A protein surface that mixes exposed hydrocarbon with acidic side chains and open stretches of backbone sets an antibody a double problem: it must cover the nonpolar groups while compensating any polar group that it strips of water. The N-terminal domain of glutathione S-transferase PARB from Nicotiana tabacum presents such a surface, assembled from loops, helices and a strand. All structures and changes in binding described here are computational predictions, not experimental observations.

The target sequence is MAIKVHGSPMSTATMRVAACLIEKELDFEFVPVDMASGEHKKHPYLSLNPFGQVPAFEDGDLKLFESRAITQYIAHVYADNG

The starting antibody Fv is VH: QVQLQESGPGLVKPSETLSLTCTVSGFSVSDHNWHWVRQAPGKGLEWLGVIQSDGDTNYNTPFTSRLTISVDTSKNQFSLKLSSVTAADTAVYYCARSTRDYFDHWGQGTLVTVSS VL: EIVLTQSPDFQSVTPKEKVTITCRASQSVLNLLHWYQQKPDQSPKLLIKHAKTLESGIPSRFSGSGSGTDFTLTINSLEAEDAATYYCQQSFSLPWTFGQGTKLEIK

Here is the predicted structure of the unmutated complex.
């Protein structure tokens, strides 16, 4: 079961999610998105975040977007981690 | 086709300000993230800082008090100013563009020598 | 700050040999590690992005591997034009950092 974060290291919203996962000591995959070319505004990325923004998040079959929703999810679901 | 070209004085006196400009062609300077990287003679690459498309900057820790990176959209340029230079600032200076998180375009570099 | 340590610093190599260069990060950088080639008096050129992905236009004799803290750049069947200095770069955390470089020379 792999957690995935789709976004950019230059995105504050993306790195907020990454920091949350690191603080929880959770393993995850970081999937870079090419914001300069507008990858986040096109399919297939839009199936992960229909508003065309980064980040997007996967936890197995679960897909979430919006950094505050994602961090709230991590805090509740993985409350027993770190 | 994206091209980057550094320009500026090749000789700067100690305690003065080093000032370089990177002229961008083929792409708008306002739509990307732009970096300065330097290389002292015979040494490795050192990341100096970035200006993001939204104007936000981040500077490497040793340079936070001396470095300014700025954009001039009317000329499609971005620039570096490094104040209070010493001989340790002698280097080849590169401007570079990042896509996502790697440097995909580099200028040809310009040598700046700091000497009396 | 994340320190990248390359090995070796310098290697004298024979054409057609396989060459391996390593990069070790002081903490995990996930797959956010990139490789550049710099020939004398030239600017760096991107070879490998995100540890393993070959940049367009780069010969297939170059490959990358690794994740986390240990990364490898491999040149299968070295060519004379591959004489250069090679750098790894991490993008996981600002400030972005480079390894100290590995210089390859042809015997």
């Amino acid at each position: 079961m792999a957690i995935k974060v789709h976004g950019s290291p230059m995105s504050t919203a993306t790195m907020r999610v990454a920091a949350c996962l690191i603080e929880k000591e959770l393993d995850f995959e970081f999937v870079p998105v090419d914001m300069a070319s507008g990858e986040h505004k096109k399919h297939p990325y839009l199936s992960l975040n229909p508003f065309g923004q980064v980040p997007a998040f996967e936890d197995g079959d679960l897909k979430l977007f919006e950094s505050r929703a994602i961090t709230q999810y991590i805090a509740h679901v993985y409350a027993d981690n770190g | 086709q994206v091209q980057l070209q550094e320009s500026g004085p090749g000789l700067v006196k100690p305690s003065e300000t080093l000032s370089l400009t990177c002229t961008v062609s083929g792409f708008s300077v306002s739509d990307h993230n732009w970096h300065w990287v330097r290389q002292a003679p015979g040494k490795g690459l050192e990341w100096l800082g970035v200006i993001q498309s939204d104007g936000d900057t981040n500077y490497n820790t040793p340079f936070t008090s001396r470095l300014t990176i700025s954009v001039d959209t009317s000329k499609n340029q971005f620039s570096l100013k490094l104040s209070s230079v010493t001989a340790a600032d002698t280097a080849v200076y590169y401007c570079a563009r990042s896509t996502r998180d790697y440097f995909d375009h580099w200028g040809q570099g310009t040598l700046v020598t700091v000497s009396s | 700050e994340i320190v990248l340590t390359q090995s070796p610093d310098f290697q004298s190599v024979t054409p057609k040999e396989k060459v391996t260069i390593t990069c070790r990060a002081s903490q995990s950088v996930l797959n956010l590690l990139h490789w550049y080639q710099q020939k004398p008096d030239q600017s760096p050129k991107l070879l490998i992005k995100h540890a393993k992905t070959l940049e367009s236009g780069i010969p297939s004799r170059f490959s990358g591997s690794g994740s986390g803290t240990d990364f490898t750049l491999t040149i299968n069947s070295l060519e004379a034009e591959d004489a250069a200095t090679y750098y790894c770069q991490q993008s996981f955390s600002l400030p972005w950092t480079f390894g100290q470089g590995t210089k390859l020379e042809i015997k």

Antibody residues carry the prefix H: or L: for the heavy or light chain and are numbered sequentially along each; target residues have no prefix. Each mutant is made from, and compared with, the best design so far, called the parent.

At the outset, H:Arg100 of CDR-H3 lies along Pro32, Val33 and Asp34 and forms a salt bridge with Glu39, while H:Asp101 rests against Pro9. H:Gln52 and L:Trp96 meet Met10. Elsewhere, L:Leu30 covers Phe28 and Phe30, L:Leu32 also contacts Phe30, L:His50 meets Pro32, and L:Phe92 leans on Ile22.

The first mutant, H:Asn33→His with H:Val50→Leu, is inferior by the score. Both original residues, in CDR-H1 and CDR-H2, only graze Met10. Larger side chains could crowd this spot, but the mutant cannot be placed reliably on the target, so its contacts are unknown.

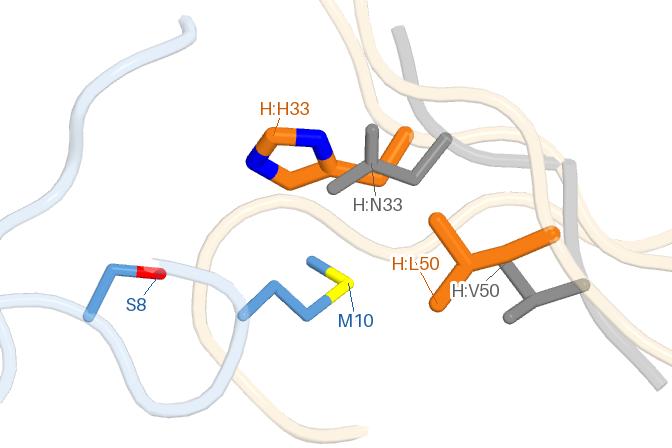
H:Asn33→His and H:Val50→Leu near Ser8 and Met10, with old side chains in gray, new ones in orange and target residues in blue. Dashes in these pictures mark polar contacts in a single prediction; only those that persist from model to model count as bonds in the text.

Pairing H:Val50→Ile with L:Asn31→Phe lowers predicted affinity. The valine lies at the edge of Met10, and the CDR-L1 asparagine brushes Phe30. An added aromatic ring might in principle stack on Phe30, but no dependable geometry emerges to support that idea.

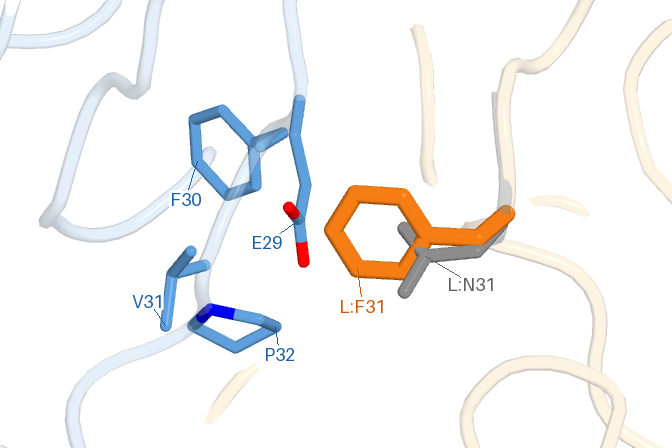
L:Asn31→Phe, superposed on the parent's pose, beside Glu29, Phe30, Val31 and Pro32.

The combination of H:Arg100→Lys, L:Asn31→Asp and L:Ser91→Val is disfavored by the calculation. Lysine retains the charge that pairs with Glu39 but lacks arginine's flat guanidinium group. The other substitutions alter marginal contacts with Phe30 and Pro9. Without a trustworthy structure, the effects cannot be separated.

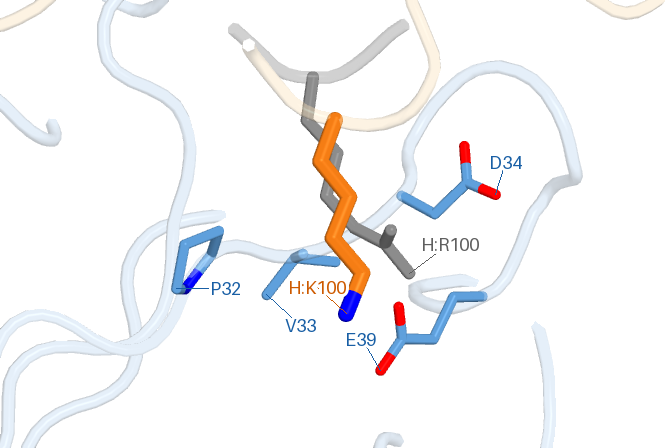
H:Arg100→Lys with Pro32, Val33, Asp34 and Glu39.

Together, H:Asn33→Met, H:Gln52→Leu and L:Leu32→His are computed to be unfavorable. The heavy-chain changes add hydrophobicity near Met10, whereas histidine brings polarity to a position that packs against Phe30. Loss of that nonpolar contact is a possible cost, although the new arrangement is uncertain.

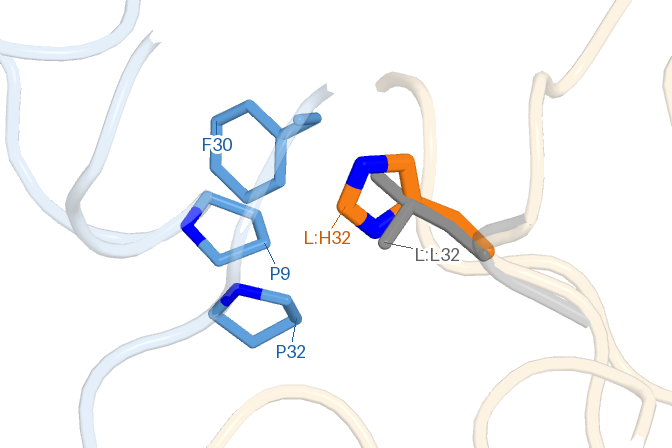
L:Leu32→His, overlaid on the parent's pose, with Pro9, Phe30 and Pro32.

With H:Arg100→Ser, L:Leu32→Val and L:Phe92→Leu, predicted affinity is lower. Each substitution shrinks a side chain in contact with the target, at the Pro32–Asp34 segment, Phe30 and Ile22 respectively, and serine cannot form the salt bridge. The pose is unresolved, but a general thinning of the interface is plausible.

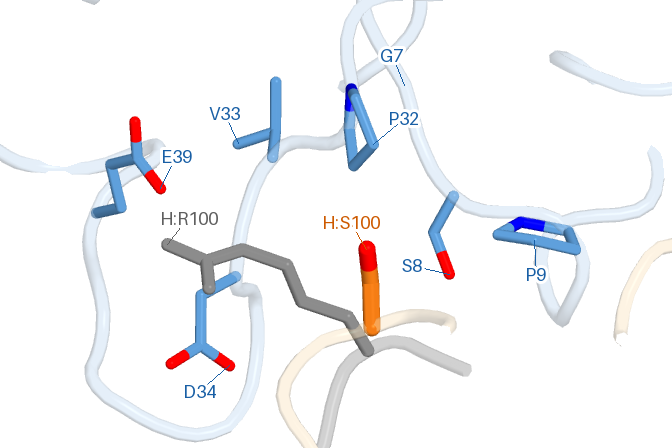
H:Arg100→Ser with Ser8, Pro9, Pro32, Val33, Asp34 and Glu39.

A mutant carrying H:Arg100→Gly and L:Leu30→Tyr scores as inferior. Glycine deletes the side chain that reaches Glu39 and may loosen CDR-H3, while tyrosine needs more room than leucine beside Phe28 and Phe30. Either could matter; the model offers no firm placement.

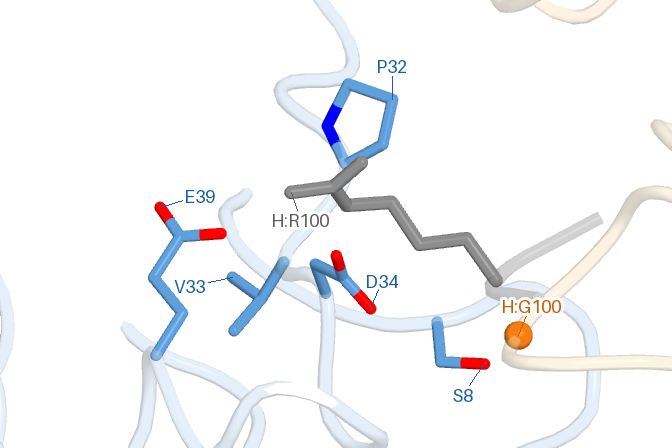
H:Arg100→Gly near Ser8, Pro32, Val33, Asp34 and Glu39.

Introducing H:Asn33→Leu, H:Arg100→Gln and L:Phe92→Gly gives a mutant that the calculation disfavors. Glutamine gives up the charge facing Glu39 but can still donate hydrogen bonds, glycine removes the ring on Ile22, and leucine changes the fringe of the Met10 contact. The complex is too poorly defined to assign blame.

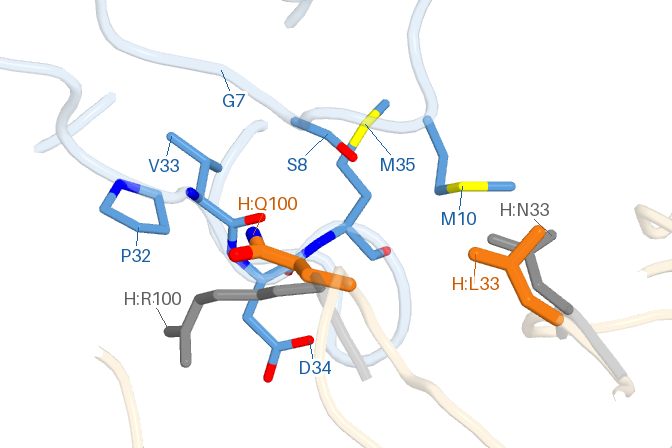
H:Arg100→Gln and H:Asn33→Leu, superposed on the parent's pose, with Ser8, Met10 and Pro32 through Met35.

For H:Asp101→Ser, L:Asn31→Pro and L:Phe92→Ala, the computed effect is unfavorable. Smaller residues replace those against Pro9 and Ile22, and proline constrains the CDR-L1 backbone near Phe30. Lost packing or a distorted loop may be responsible, though no reliable pose confirms either.

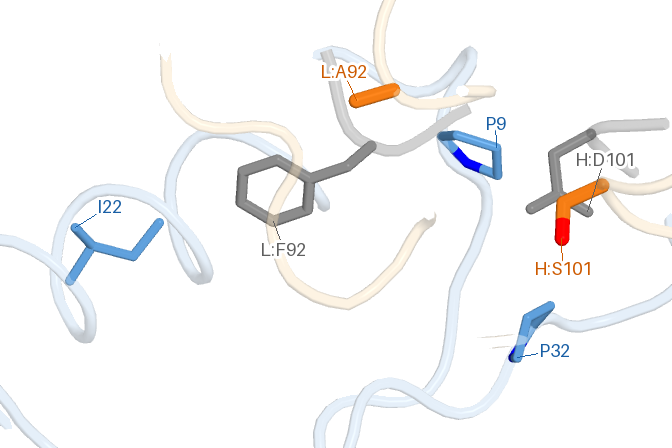
L:Phe92→Ala and H:Asp101→Ser with Pro9, Ile22 and Pro32.

The set H:Arg100→Tyr, H:Asp101→Ser and L:Ser91→Thr is inferior by the score. Tyrosine cannot reproduce the ion pair with Glu39, and the other changes both affect residues next to Pro9. Where the new ring would settle is unclear.

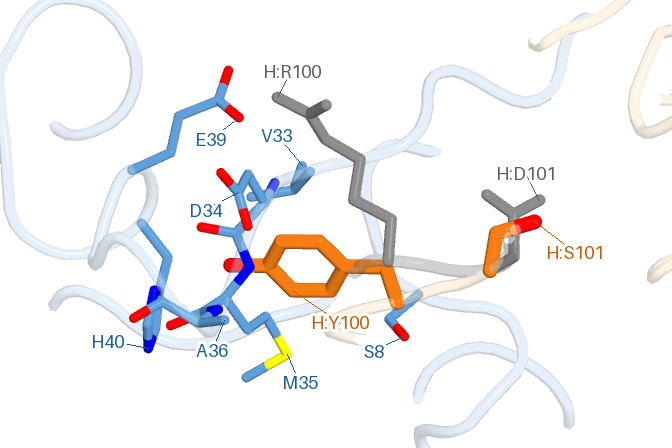
H:Arg100→Tyr and H:Asp101→Ser, overlaid on the parent's pose, with Ser8, Val33 through Ala36, Glu39 and His40.

When H:Thr99→Asp, H:Asp101→Ser and L:Trp96→Phe are combined, predicted affinity falls. The threonine just reaches Asp34, so an aspartate there risks repulsion, and the other substitutions leave less to pack on Pro9 and Met10. These inferences rest on the parent, still the starting design, because the mutant has no well-defined binding mode.

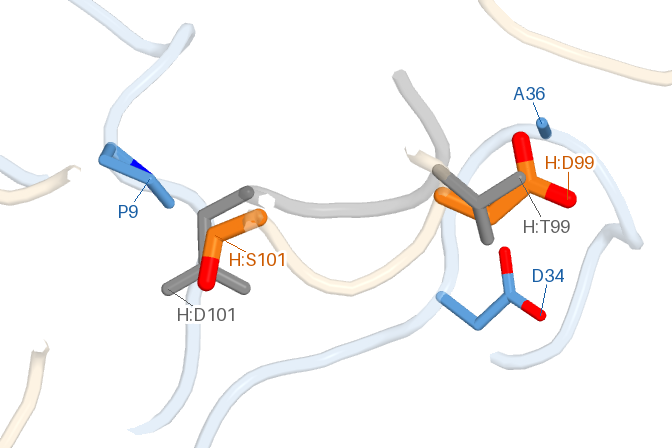
H:Thr99→Asp and H:Asp101→Ser near Pro9, Asp34 and Ala36.

The mutant with H:Asp101→Tyr, L:Phe92→Leu and L:Leu94→Pro is strongly favored by the calculation and becomes the parent. Where aspartate meets only Pro9, H:Tyr101 packs against Ser8, Pro9 and Pro32 and hydrogen-bonds to Ser8 and the backbone of Val33. Tyrosine seems well matched to this niche, since aromatic faces associate readily with proline rings and a hydroxyl can satisfy nearby polar groups.

In CDR-L3, L:Pro94 gains a contact with Met10, while L:Leu92 leaves Ile22 and only skims Pro9 and Met15. L:Asn31 acquires a hydrogen bond to the backbone of Phe30. In exchange, H:Gln52 loses its packing on Met10, and H:Arg100 its packing on Pro32 and Val33. The tyrosine shows the richest new contacts, but the gain belongs to the three substitutions together.

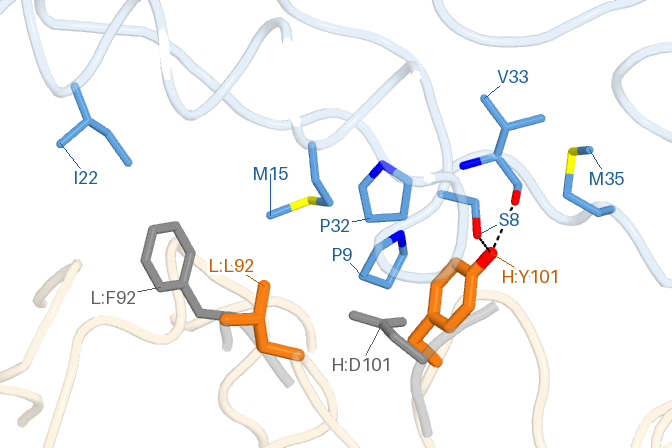
H:Asp101→Tyr and L:Phe92→Leu among Ser8, Pro9, Met15, Ile22, Pro32 and Val33.

On this parent, H:Asp31→Ser, L:Leu32→Asp and L:Ser91→Ala give a much lower predicted affinity. L:Leu32 by now lies against Pro9, Phe30 and Pro32, a nonpolar setting in which a carboxylate would be costly to bury. H:Asp31 merely brushes Ala36 and Ser37, as L:Ser91 does Pro9. The new aspartate is thus the likeliest cause, but it is not tested alone and the mutant's structure is uncertain.

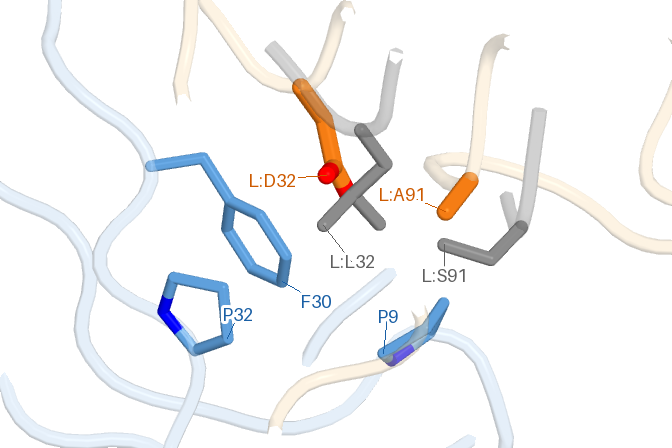
L:Leu32→Asp and L:Ser91→Ala with Pro9, Phe30 and Pro32.

The pair H:Ser98→Glu and H:Arg100→Gln is computed to be favorable, and both are carried forward. Glutamine replaces the salt bridge to Glu39 with a hydrogen bond, stays against Asp34, and adds a hydrogen bond to that residue through its own backbone. H:Tyr101 extends its packing to Val33 and Asp34, suggesting a more closely seated loop. Neither serine nor glutamate at H:98 has a persistent target contact. The same glutamine appears in an earlier, disfavored mutant, so its value may depend on the accompanying residues.

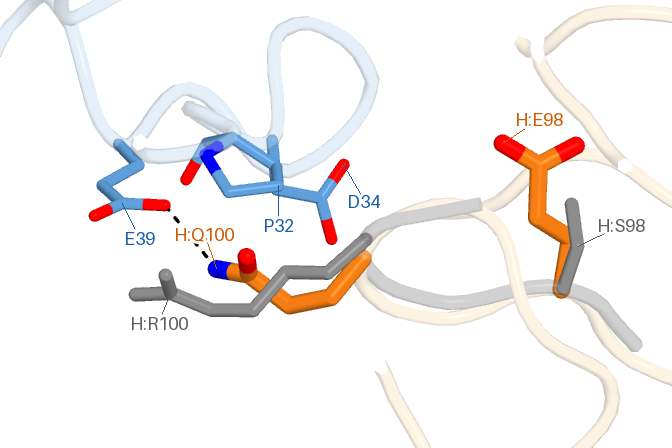
H:Arg100→Gln and H:Ser98→Glu with Pro32, Asp34 and Glu39.

Combining H:Asp31→Leu with H:Tyr101→Leu yields a mutant far inferior by the score. Position H:31 keeps its glancing contact with Ala36 and Ser37. H:Leu101 still meets Pro9 and Pro32, but loses the tyrosine's hydrogen bonds and its packing on Ser8, Val33 and Asp34. The hydrogen bonds from H:Gln100 to Asp34 and Glu39 also vanish, as does the packing of L:Leu32 on Pro32. Hydrophobicity alone therefore appears insufficient at H:101, where tyrosine probably helps to position its neighbors.

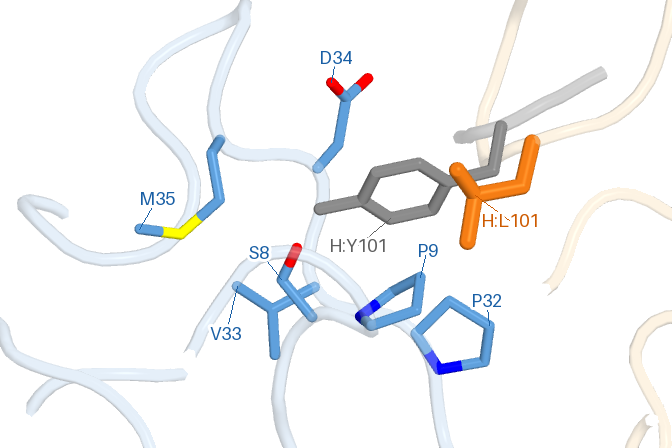
H:Tyr101→Leu among Ser8, Pro9 and Pro32 through Met35.

The substitutions H:Asp56→Asn and L:Thr53→Glu leave predicted affinity essentially unchanged, and the parent is retained. These positions, in CDR-H2 and CDR-L2, make no lasting contact with the target before or after, which may be why the changes in charge are tolerated.

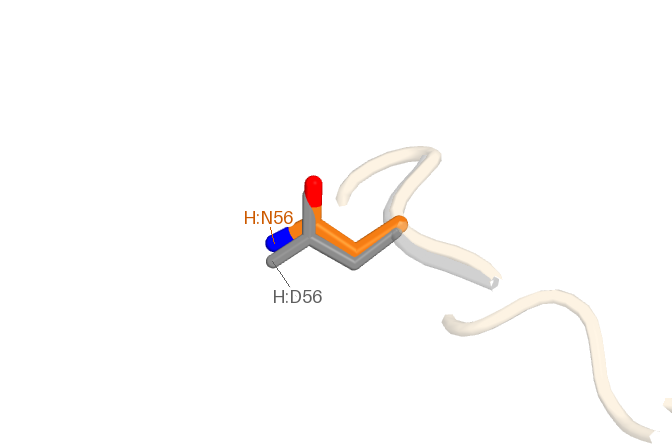
H:Asp56→Asn, with no target residue near enough to be drawn.

A mutant bearing H:Trp34→Ala, H:Asp56→Asn and L:Pro94→Leu is superior by the score, and all three substitutions are kept. The restored leucine at L:94 packs against Met10, as the proline does, so proline is evidently not required there. Neither heavy-chain position engages the target steadily in either form. The contacts at these positions do not explain the improvement.

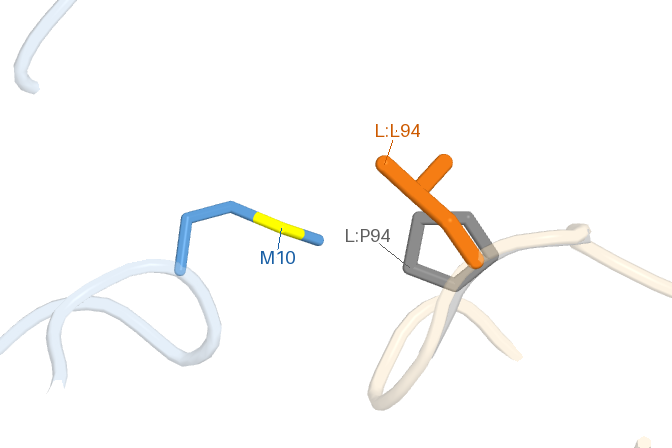
L:Pro94→Leu beside Met10.

This last mutant is the best design overall, with a predicted affinity far higher than that of the start and a confidently modelled interface. It retains H:Trp34→Ala, H:Asp56→Asn, H:Ser98→Glu, H:Arg100→Gln, H:Asp101→Tyr and L:Phe92→Leu.

Its sequence is VH: QVQLQESGPGLVKPSETLSLTCTVSGFSVSDHNAHWVRQAPGKGLEWLGVIQSDGNTNYNTPFTSRLTISVDTSKNQFSLKLSSVTAADTAVYYCARETQYYFDHWGQGTLVTVSS VL: EIVLTQSPDFQSVTPKEKVTITCRASQSVLNLLHWYQQKPDQSPKLLIKHAKTLESGIPSRFSGSGSGTDFTLTINSLEAEDAATYYCQQSLSLPWTFGQGTKLEIK

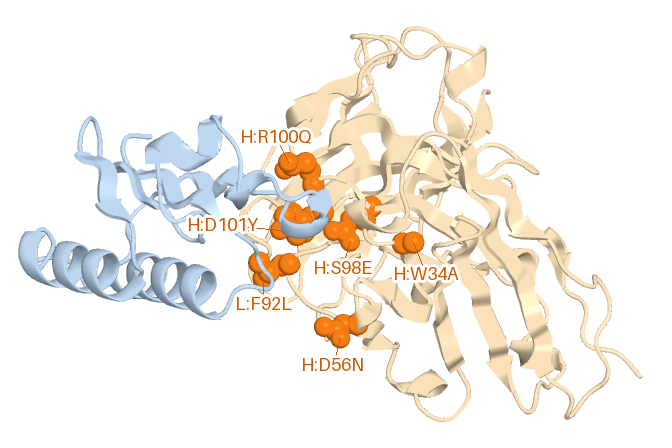
The final complex, with the target in pale blue, the antibody in pale orange and side chains that differ from the start as orange spheres.

Against this target, the predictions favor an interface centered on CDR-H3. Tyrosine at H:101 supplies both a ring for Pro9 and Pro32 and hydrogen bonds to Ser8 and the Val33 backbone. Beside it, H:100 suits a polar side chain long enough to reach Glu39 while lying on Asp34; glutamine serves, so a positive charge is not essential. CDR-L1 covers the nonpolar patch around Phe30 with leucines at L:30 and L:32, and L:Asn31 hydrogen-bonds to the backbone there. Around this core, L:His50 meets Pro32, L:Leu92 and L:Leu94 offer aliphatic surfaces to Met15 and Met10, and H:Ser53 hydrogen-bonds to the Ala36 backbone.

Because every mutant carries several substitutions, the cautions are inferences. The calculations disfavor designs that put a polar, charged or smaller residue at L:32, exchange the tyrosine at H:101 for a purely aliphatic side chain, or trim several packing residues at once.